This site on a HEPN domain-containing protein from Bacteroidota asks a binder to cover nonpolar surface without leaving nearby charges and polar groups unpaired. Its helices expose phenylalanines, leucines, glycines and a cysteine among acidic and amide side chains, and the acidic surface continues around an adjoining loop.

Target sequence: METKVRGLFEEAFQKLEAAGEELCRPEEDVVSFLVCKHSQAAIENFLKGYLLKNNIEPKDYSNISSLYNKCLELNSNFSEIDLSNFTCKSYKPDSRSCTSISKVSGCFDIAGNLNSFLKKEKAFI

Starting design, a 92-residue minibinder: MRISRRNLRIIRDFIRLYEFALRKIRRENDIFRRPVLKAFTENERRIEEVIRFYVRNATDPGDRALAEYALRAFGEMKRIREEFERRVAAEQ

Folding the sequences together gives this model.
């Protein structure tokens, strides 16, 4: 249980860092799809890690919206994380939601806000 | 070195990097600071040379204003790096 929770959070940190590294490249070199993909993976793993830490099986929740809603049910402070306009879905490299730096920067910001929130809630220890 | 689209892009990319750092500092999100500071450190010499060239030599008022802002941001980015390095050292 603890080892699986730690693994989910560590992968989330790695994905968030990878998204940040991509965003720091010269603008013409940024691959927006990678920012989108890594940000989505970070958000998923943060939410799954939180559920598992609370003894809730993440496999029962098939997407970010369902993961988030369950987290919000467990801890109403999750309302601080605004996913209402989350459009970063990385199904394909040419996804319209992942075509521009400004759009994928928003997804990265959501992932970063979730990291800061979970740190504040002491979820990582 | 000359006034060019390529060199203006270097300044604009640095300003983007600096403004990302400022937003993350306000949120105390250290994950974003590491990639920002890595990119800054890897390119620091070239960024400084281009900024200072434009401060001295730009004739367009917009380019001059941009370069003067970038020069101040460059100094602040060095302070951000020093603060981050002290914090990391203290946490070890």
């Amino acid at each position: 249980m603890e080892t699986k929770v730690r693994g989910l959070f560590e992968e989330a940190f790695q994905k968030l860092e990878a998204a940040g590294e991509e965003l720091c490249r010269p603008e013409e070199d940024v691959v927006s799809f990678l920012v989108c993909k890594h940000s989505q993976a970070a958000i998923e793993n943060f939410l799954k890690g939180y559920l598992l830490k609370n003894n809730i099986e993440p496999k029962d929740y098939s997407n970010i919206s369902s993961l988030y809603n369950k987290c919000l049910e467990l801890n109403s402070n999750f309302s601080e994380i605004d996913l209402s306009n989350f459009t970063c879905k990385s199904y394909k490299p040419d996804s319209r939601s992942c075509t521009s730096i400004s759009k994928v920067s928003g997804c990265f910001d959501i992932a970063g806000n979730l990291n800061s929130f979970l740190k504040k809630e002491k979820a990582f220890i | 070195m000359r006034i060019s689209r390529r060199n203006l892009r270097i300044i604009r990319d640095f300003i983007r990097l600096y403004e990302f750092a400022l937003r993350k500092i306000r949120r105390e999100n250290d994950i974003f600071r590491r990639p920002v500071l890595k990119a800054f450190t890897e390119n620091e010499r070239r960024i400084e040379e281009v900024i200072r060239f434009y401060v001295r030599n730009a004739t367009d008022p917009g380019d001059r204003a941009l370069a003067e802002y970038a020069l101040r941001a460059f100094g602040e980015m060095k302070r951000i790096r020093e603060e981050f390095e002290r914090r990391v050292a203290a946490e070890q």

All structures and outcomes here come from computed predictions rather than measurements. Edits always refer to the binder, and each mutant is built on and compared with the current lead, initially the starting design.

With R9K+I31N in place, predicted binding is weaker than for the starting design. R9 in helix 1 forms a salt bridge with target E28, and I31 in helix 2 rests against target F13. The mutant has no reliable pose. Lysine's shorter reach or asparagine's polarity could be responsible.

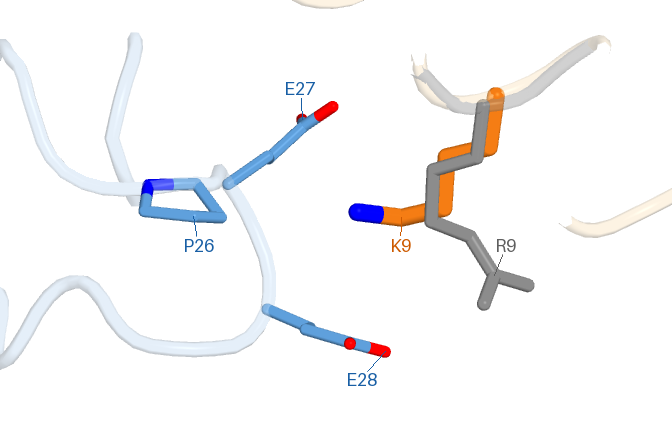
R9K overlaid on the earlier pose near target P26, E27 and E28, with the old side chain gray, the new one orange and target residues blue. Each close-up shows one of several predicted models, with close polar atoms joined by dashes; the text follows the consensus of the predictions, so the two can differ.

I31L appears to impair modelled binding. Leucine keeps the hydrophobic character that meets target F13 but moves the side chain's branch point. It may fit less well in this background, though the pose is too uncertain to tell.

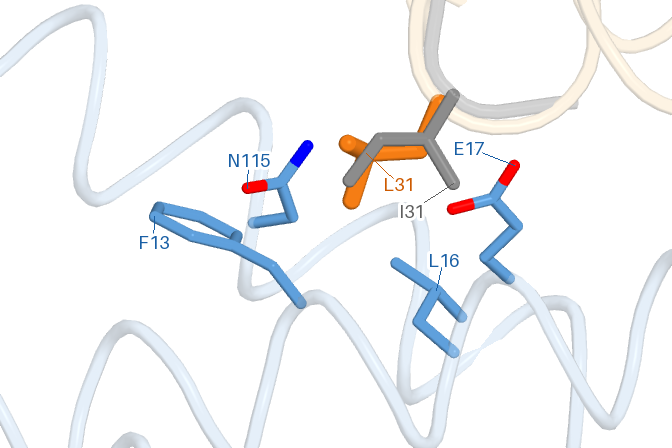
I31L overlaid on the earlier pose, with target F13, L16, E17 and N115.

If the binder takes on A39W, its engagement is expected to be impaired. A39 in helix 2 only grazes target C24. Tryptophan may be too bulky there, but the mutant cannot be placed with confidence.

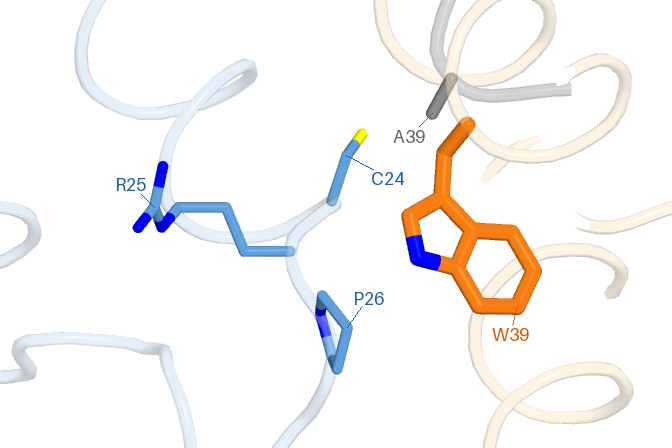
A39W beside target C24, R25 and P26.

With L17W+R34K in place, computed binding is weaker. L17 in helix 1 lies against target C24, while R34 in helix 2 pairs with target E17. No dependable pose emerges, leaving both crowding and a poorer salt bridge as possible causes.

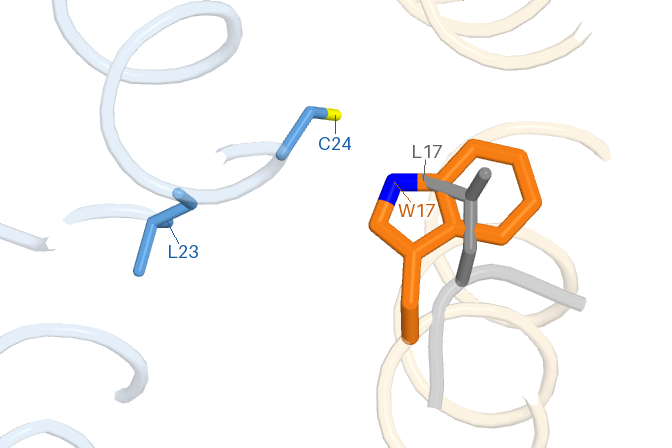
L17W overlaid on the earlier pose, with target L23 and C24.

R16N+R27H appears to impair predicted binding. In helix 1, R16 hydrogen-bonds to the backbone of target L23 and R25, and R27 to target N113. The shorter replacements may not reach these partners, though their placement is unresolved. The starting design remains the current lead.

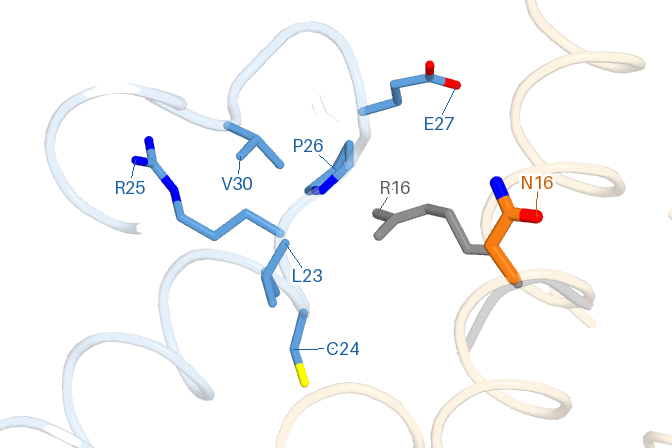
R16N near target L23, R25 and E27.

If the binder takes on F32I+P35V, its engagement is predicted to be greatly enhanced. In helix 2, I32 keeps the contact with target F108, and V35 adds target E17 to the G20 and E21 that proline covers. Elsewhere, binder I25 gains target N113, binder R26 meets target F108 and pairs with D109, and binder V36 loses target C24. Replacing proline restores a backbone NH and may steady the helix, while isoleucine may let it settle differently, but neither edit is tested alone. Both carry forward.

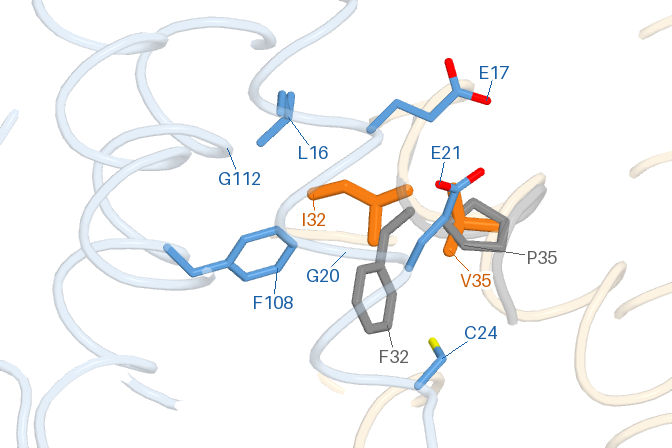
F32I+P35V with target E17, G20, E21 and F108.

With I31L in place on this new lead, predicted binding is stronger, and the edit is kept. Both isomers touch target F13, L16 and E17, so the contacts do not explain the gain. Since the same edit hurts the starting design, the best shape here probably depends on the neighbouring residues of helix 2.

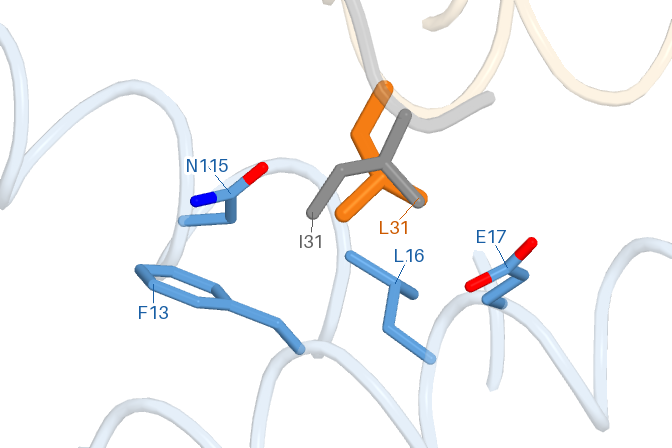
I31L with target F13, L16, E17 and N115.

N7D appears to impair computed binding. Neither residue at this helix 1 position holds a steady contact with the target, so the contacts offer no explanation. Added negative charge may be unfavorable near an acidic site.

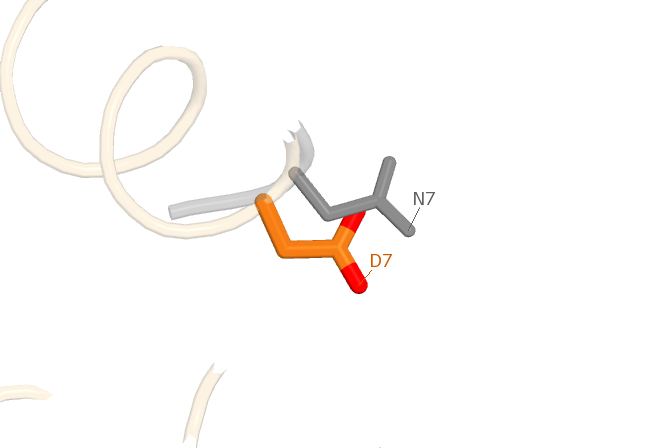
N7D, with no target residue close enough to draw.

If the binder takes on R26W, its engagement is expected to be severely impaired. R26 in helix 1 forms a salt bridge with target D109, which a bulky, neutral indole cannot reproduce. That loss is a plausible cause, although the mutant yields no trustworthy pose.

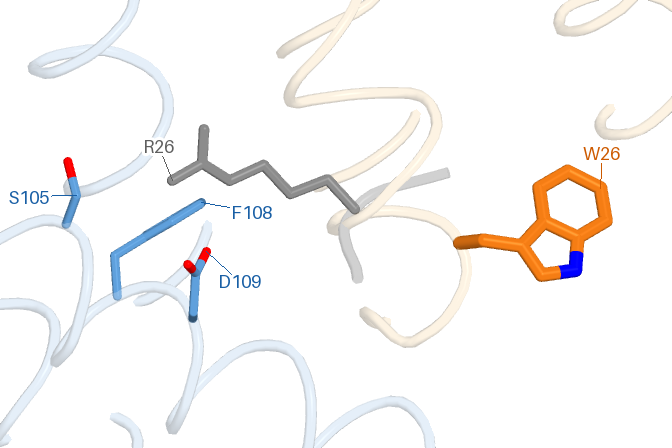
R26W overlaid on the earlier pose, with target S105, F108 and D109.

With K24Q in place, modelled binding is stronger. K24 in helix 1 contacts target F108 and D109 in the starting design but has no steady partner in the current lead, and glutamine only brushes target F108. Binder R27, however, gains a salt bridge with target D109 and a backbone hydrogen bond to target S116, while binder N29 loses hydrogen bonds to target G112, N115 and S116. The benefit may come from this rearrangement. K24Q carries forward.

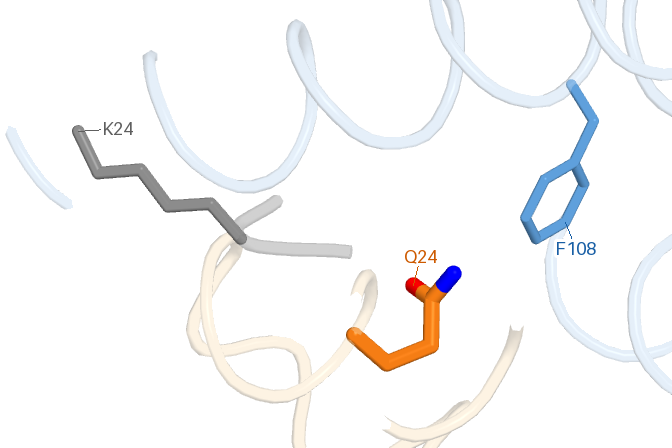
K24Q near target F108, with the old binder overlaid on the new pose.

R9Y+D13K appears to impair predicted binding severely. In helix 1, R9 pairs with target E28, while D13 rests on target P26 and hydrogen-bonds to the backbone of target E27, despite that residue's like charge. Lysine offers the opposite charge but cannot accept a hydrogen bond, and tyrosine cannot form the salt bridge. Either loss could matter, and the mutant's pose is uncertain.

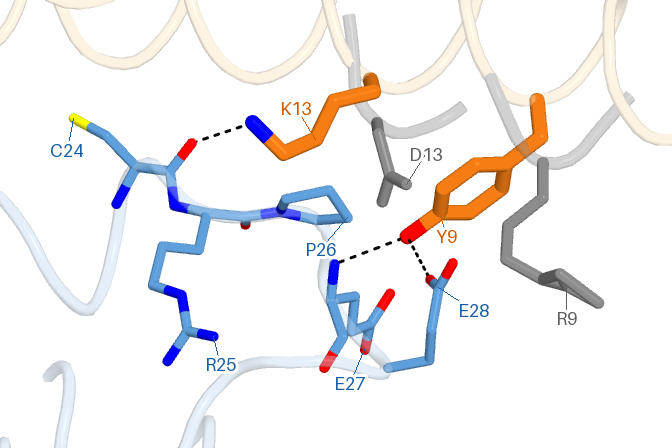
R9Y+D13K with target P26, E27 and E28.

If the binder takes on V36I, its engagement is expected to be preserved. V36 in helix 2 is back against target C24 in the current lead, and isoleucine does the same job, with binder V35 regaining target E17. The extra carbon seems tolerated without benefit, so V36 stays.

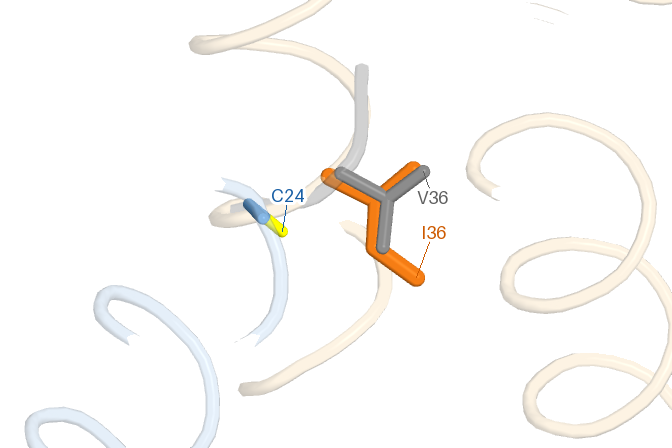
V36I beside target C24.

With K78L in place, predicted binding is about the same. Neither side chain at this helix 3 position steadily touches the target, which fits the indifference. The edit is not kept.

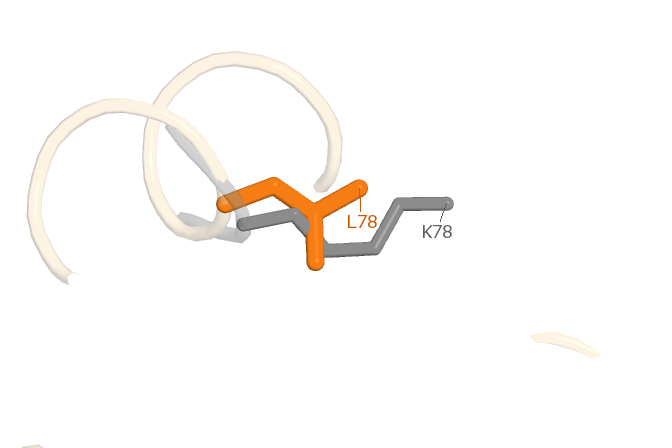
K78L, with no target residue near enough to show.

R16N alone appears to impair modelled binding. Arginine reaches the backbone of target L23 and R25 and lies along target E27, whereas asparagine merely skims E27. A new salt bridge from binder D30 to target K119 apparently does not compensate, suggesting that this position needs a long hydrogen-bond donor.

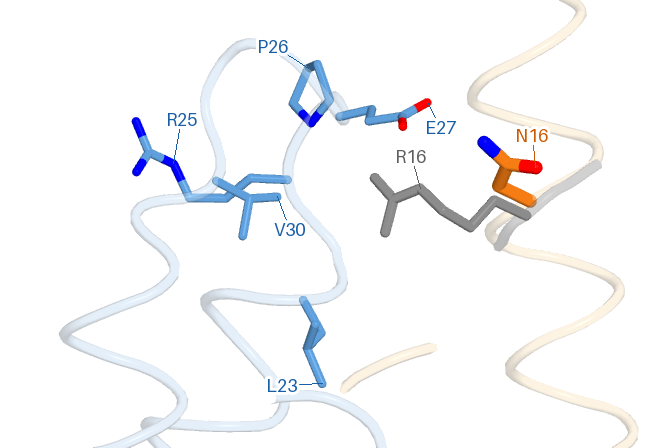
R16N with target L23, R25, P26 and E27.

If the binder takes on D13S+F20L, its engagement is predicted to be greatly impaired. Serine keeps the hydrogen bond to the target E27 backbone but gives up target P26. F20 in helix 1 spans target L23, C24 and F108, of which leucine retains only F108. Binder R16 also loses its packing against target E27. Thinner packing probably underlies the drop, though the edits cannot be separated.

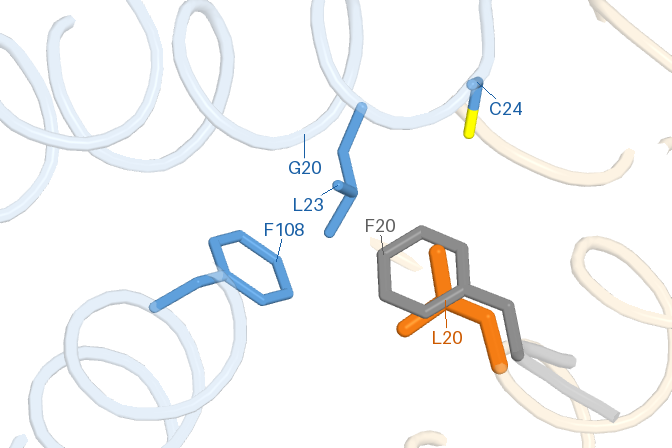
F20L with target G20, L23, C24 and F108.

With L17F in place, computed binding is weaker. Phenylalanine still covers target C24, but binder V36 loses its contact with that cysteine. The ring may crowd a shared patch, outweighing gains such as a hydrogen bond from binder N29 to target N115.

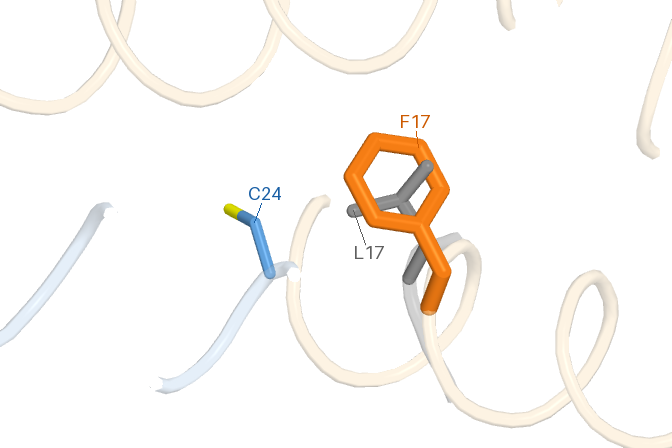
L17F beside target C24.

L17V+E28F appears to impair predicted binding. Valine still meets target C24, and binder position 28, in the loop after helix 1, has no steady partner before or after. The contacts leave the result unexplained, though looser packing or an exposed phenylalanine could contribute.

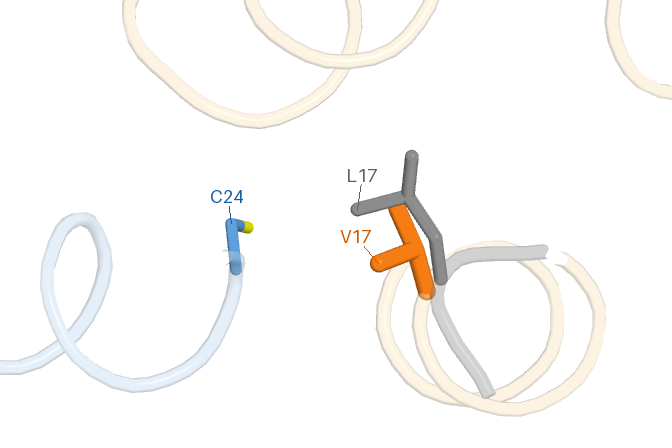
L17V beside target C24.

If the binder takes on N29S, its engagement is expected to be severely impaired. Loop residue N29 only lightly touches target L16, G112 and N115, yet with serine those contacts disappear, the pose shifts and binder V36 leaves target C24. Asparagine may support a loop shape that positions both helices.

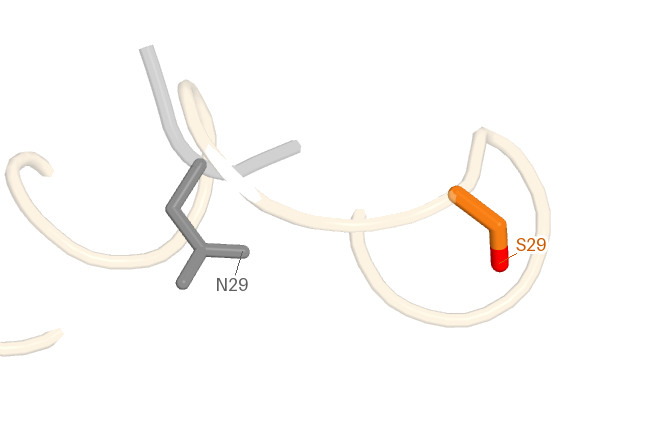
N29S with the old binder overlaid on the new pose and no target residue close enough to draw.

With R27K+E28K in place, predicted binding is about the same, and neither edit is kept. K27 retains the salt bridge with target D109 and the backbone hydrogen bond to target S116, but loses arginine's packing on D109 and its bond to target N113. Binder K28 just reaches target S116. Positive charge at position 27 may be enough, unless the second edit offsets a loss.

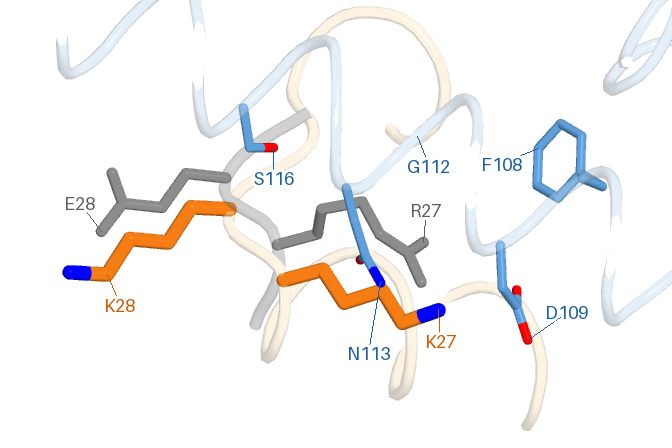
R27K+E28K with target D109, N113 and S116.

The best design overall carries K24Q+I31L+F32I+P35V. Its interface is confidently modelled, and its predicted binding is far better than that of the starting design.

Final sequence: MRISRRNLRIIRDFIRLYEFALRQIRRENDLIRRVVLKAFTENERRIEEVIRFYVRNATDPGDRALAEYALRAFGEMKRIREEFERRVAAEQ

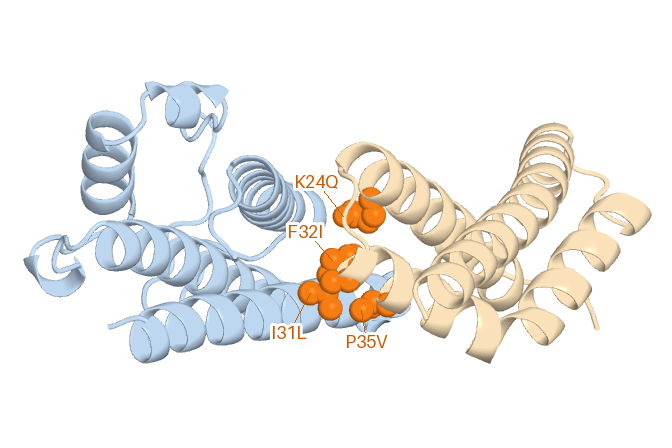
The final complex, with the target pale blue, the binder pale orange and the side chains changed by K24Q+I31L+F32I+P35V as orange spheres.

The predictions favor a closely fitted hydrophobic centre with polar anchors on either side. Binder F20 spans target L23, C24 and F108, while binder L17 and a valine or isoleucine at 36 share target C24. Helix 2 does best with aliphatic side chains: L31 on target F13 and E17, I32 on target L16 and F108, and V35 on target E21. Leucine at 31 is favored only once F32I+P35V is present.

Around the target's loop, the favored binder residues are R9 for target E28, a hydrogen-bond acceptor such as D13 for the target E27 backbone, and the long donor R16 for the backbone of target L23 and R25. On the other side, the predictions favor a cation at 27 for target D109 and glutamine over lysine at 24. Binder R26 and N29 are worth keeping even though neither is prominent in the final interface.

They disfavor large aromatics at binder positions 17, 26 and 39, aspartate at 7, and shorter side chains at 16 and 29.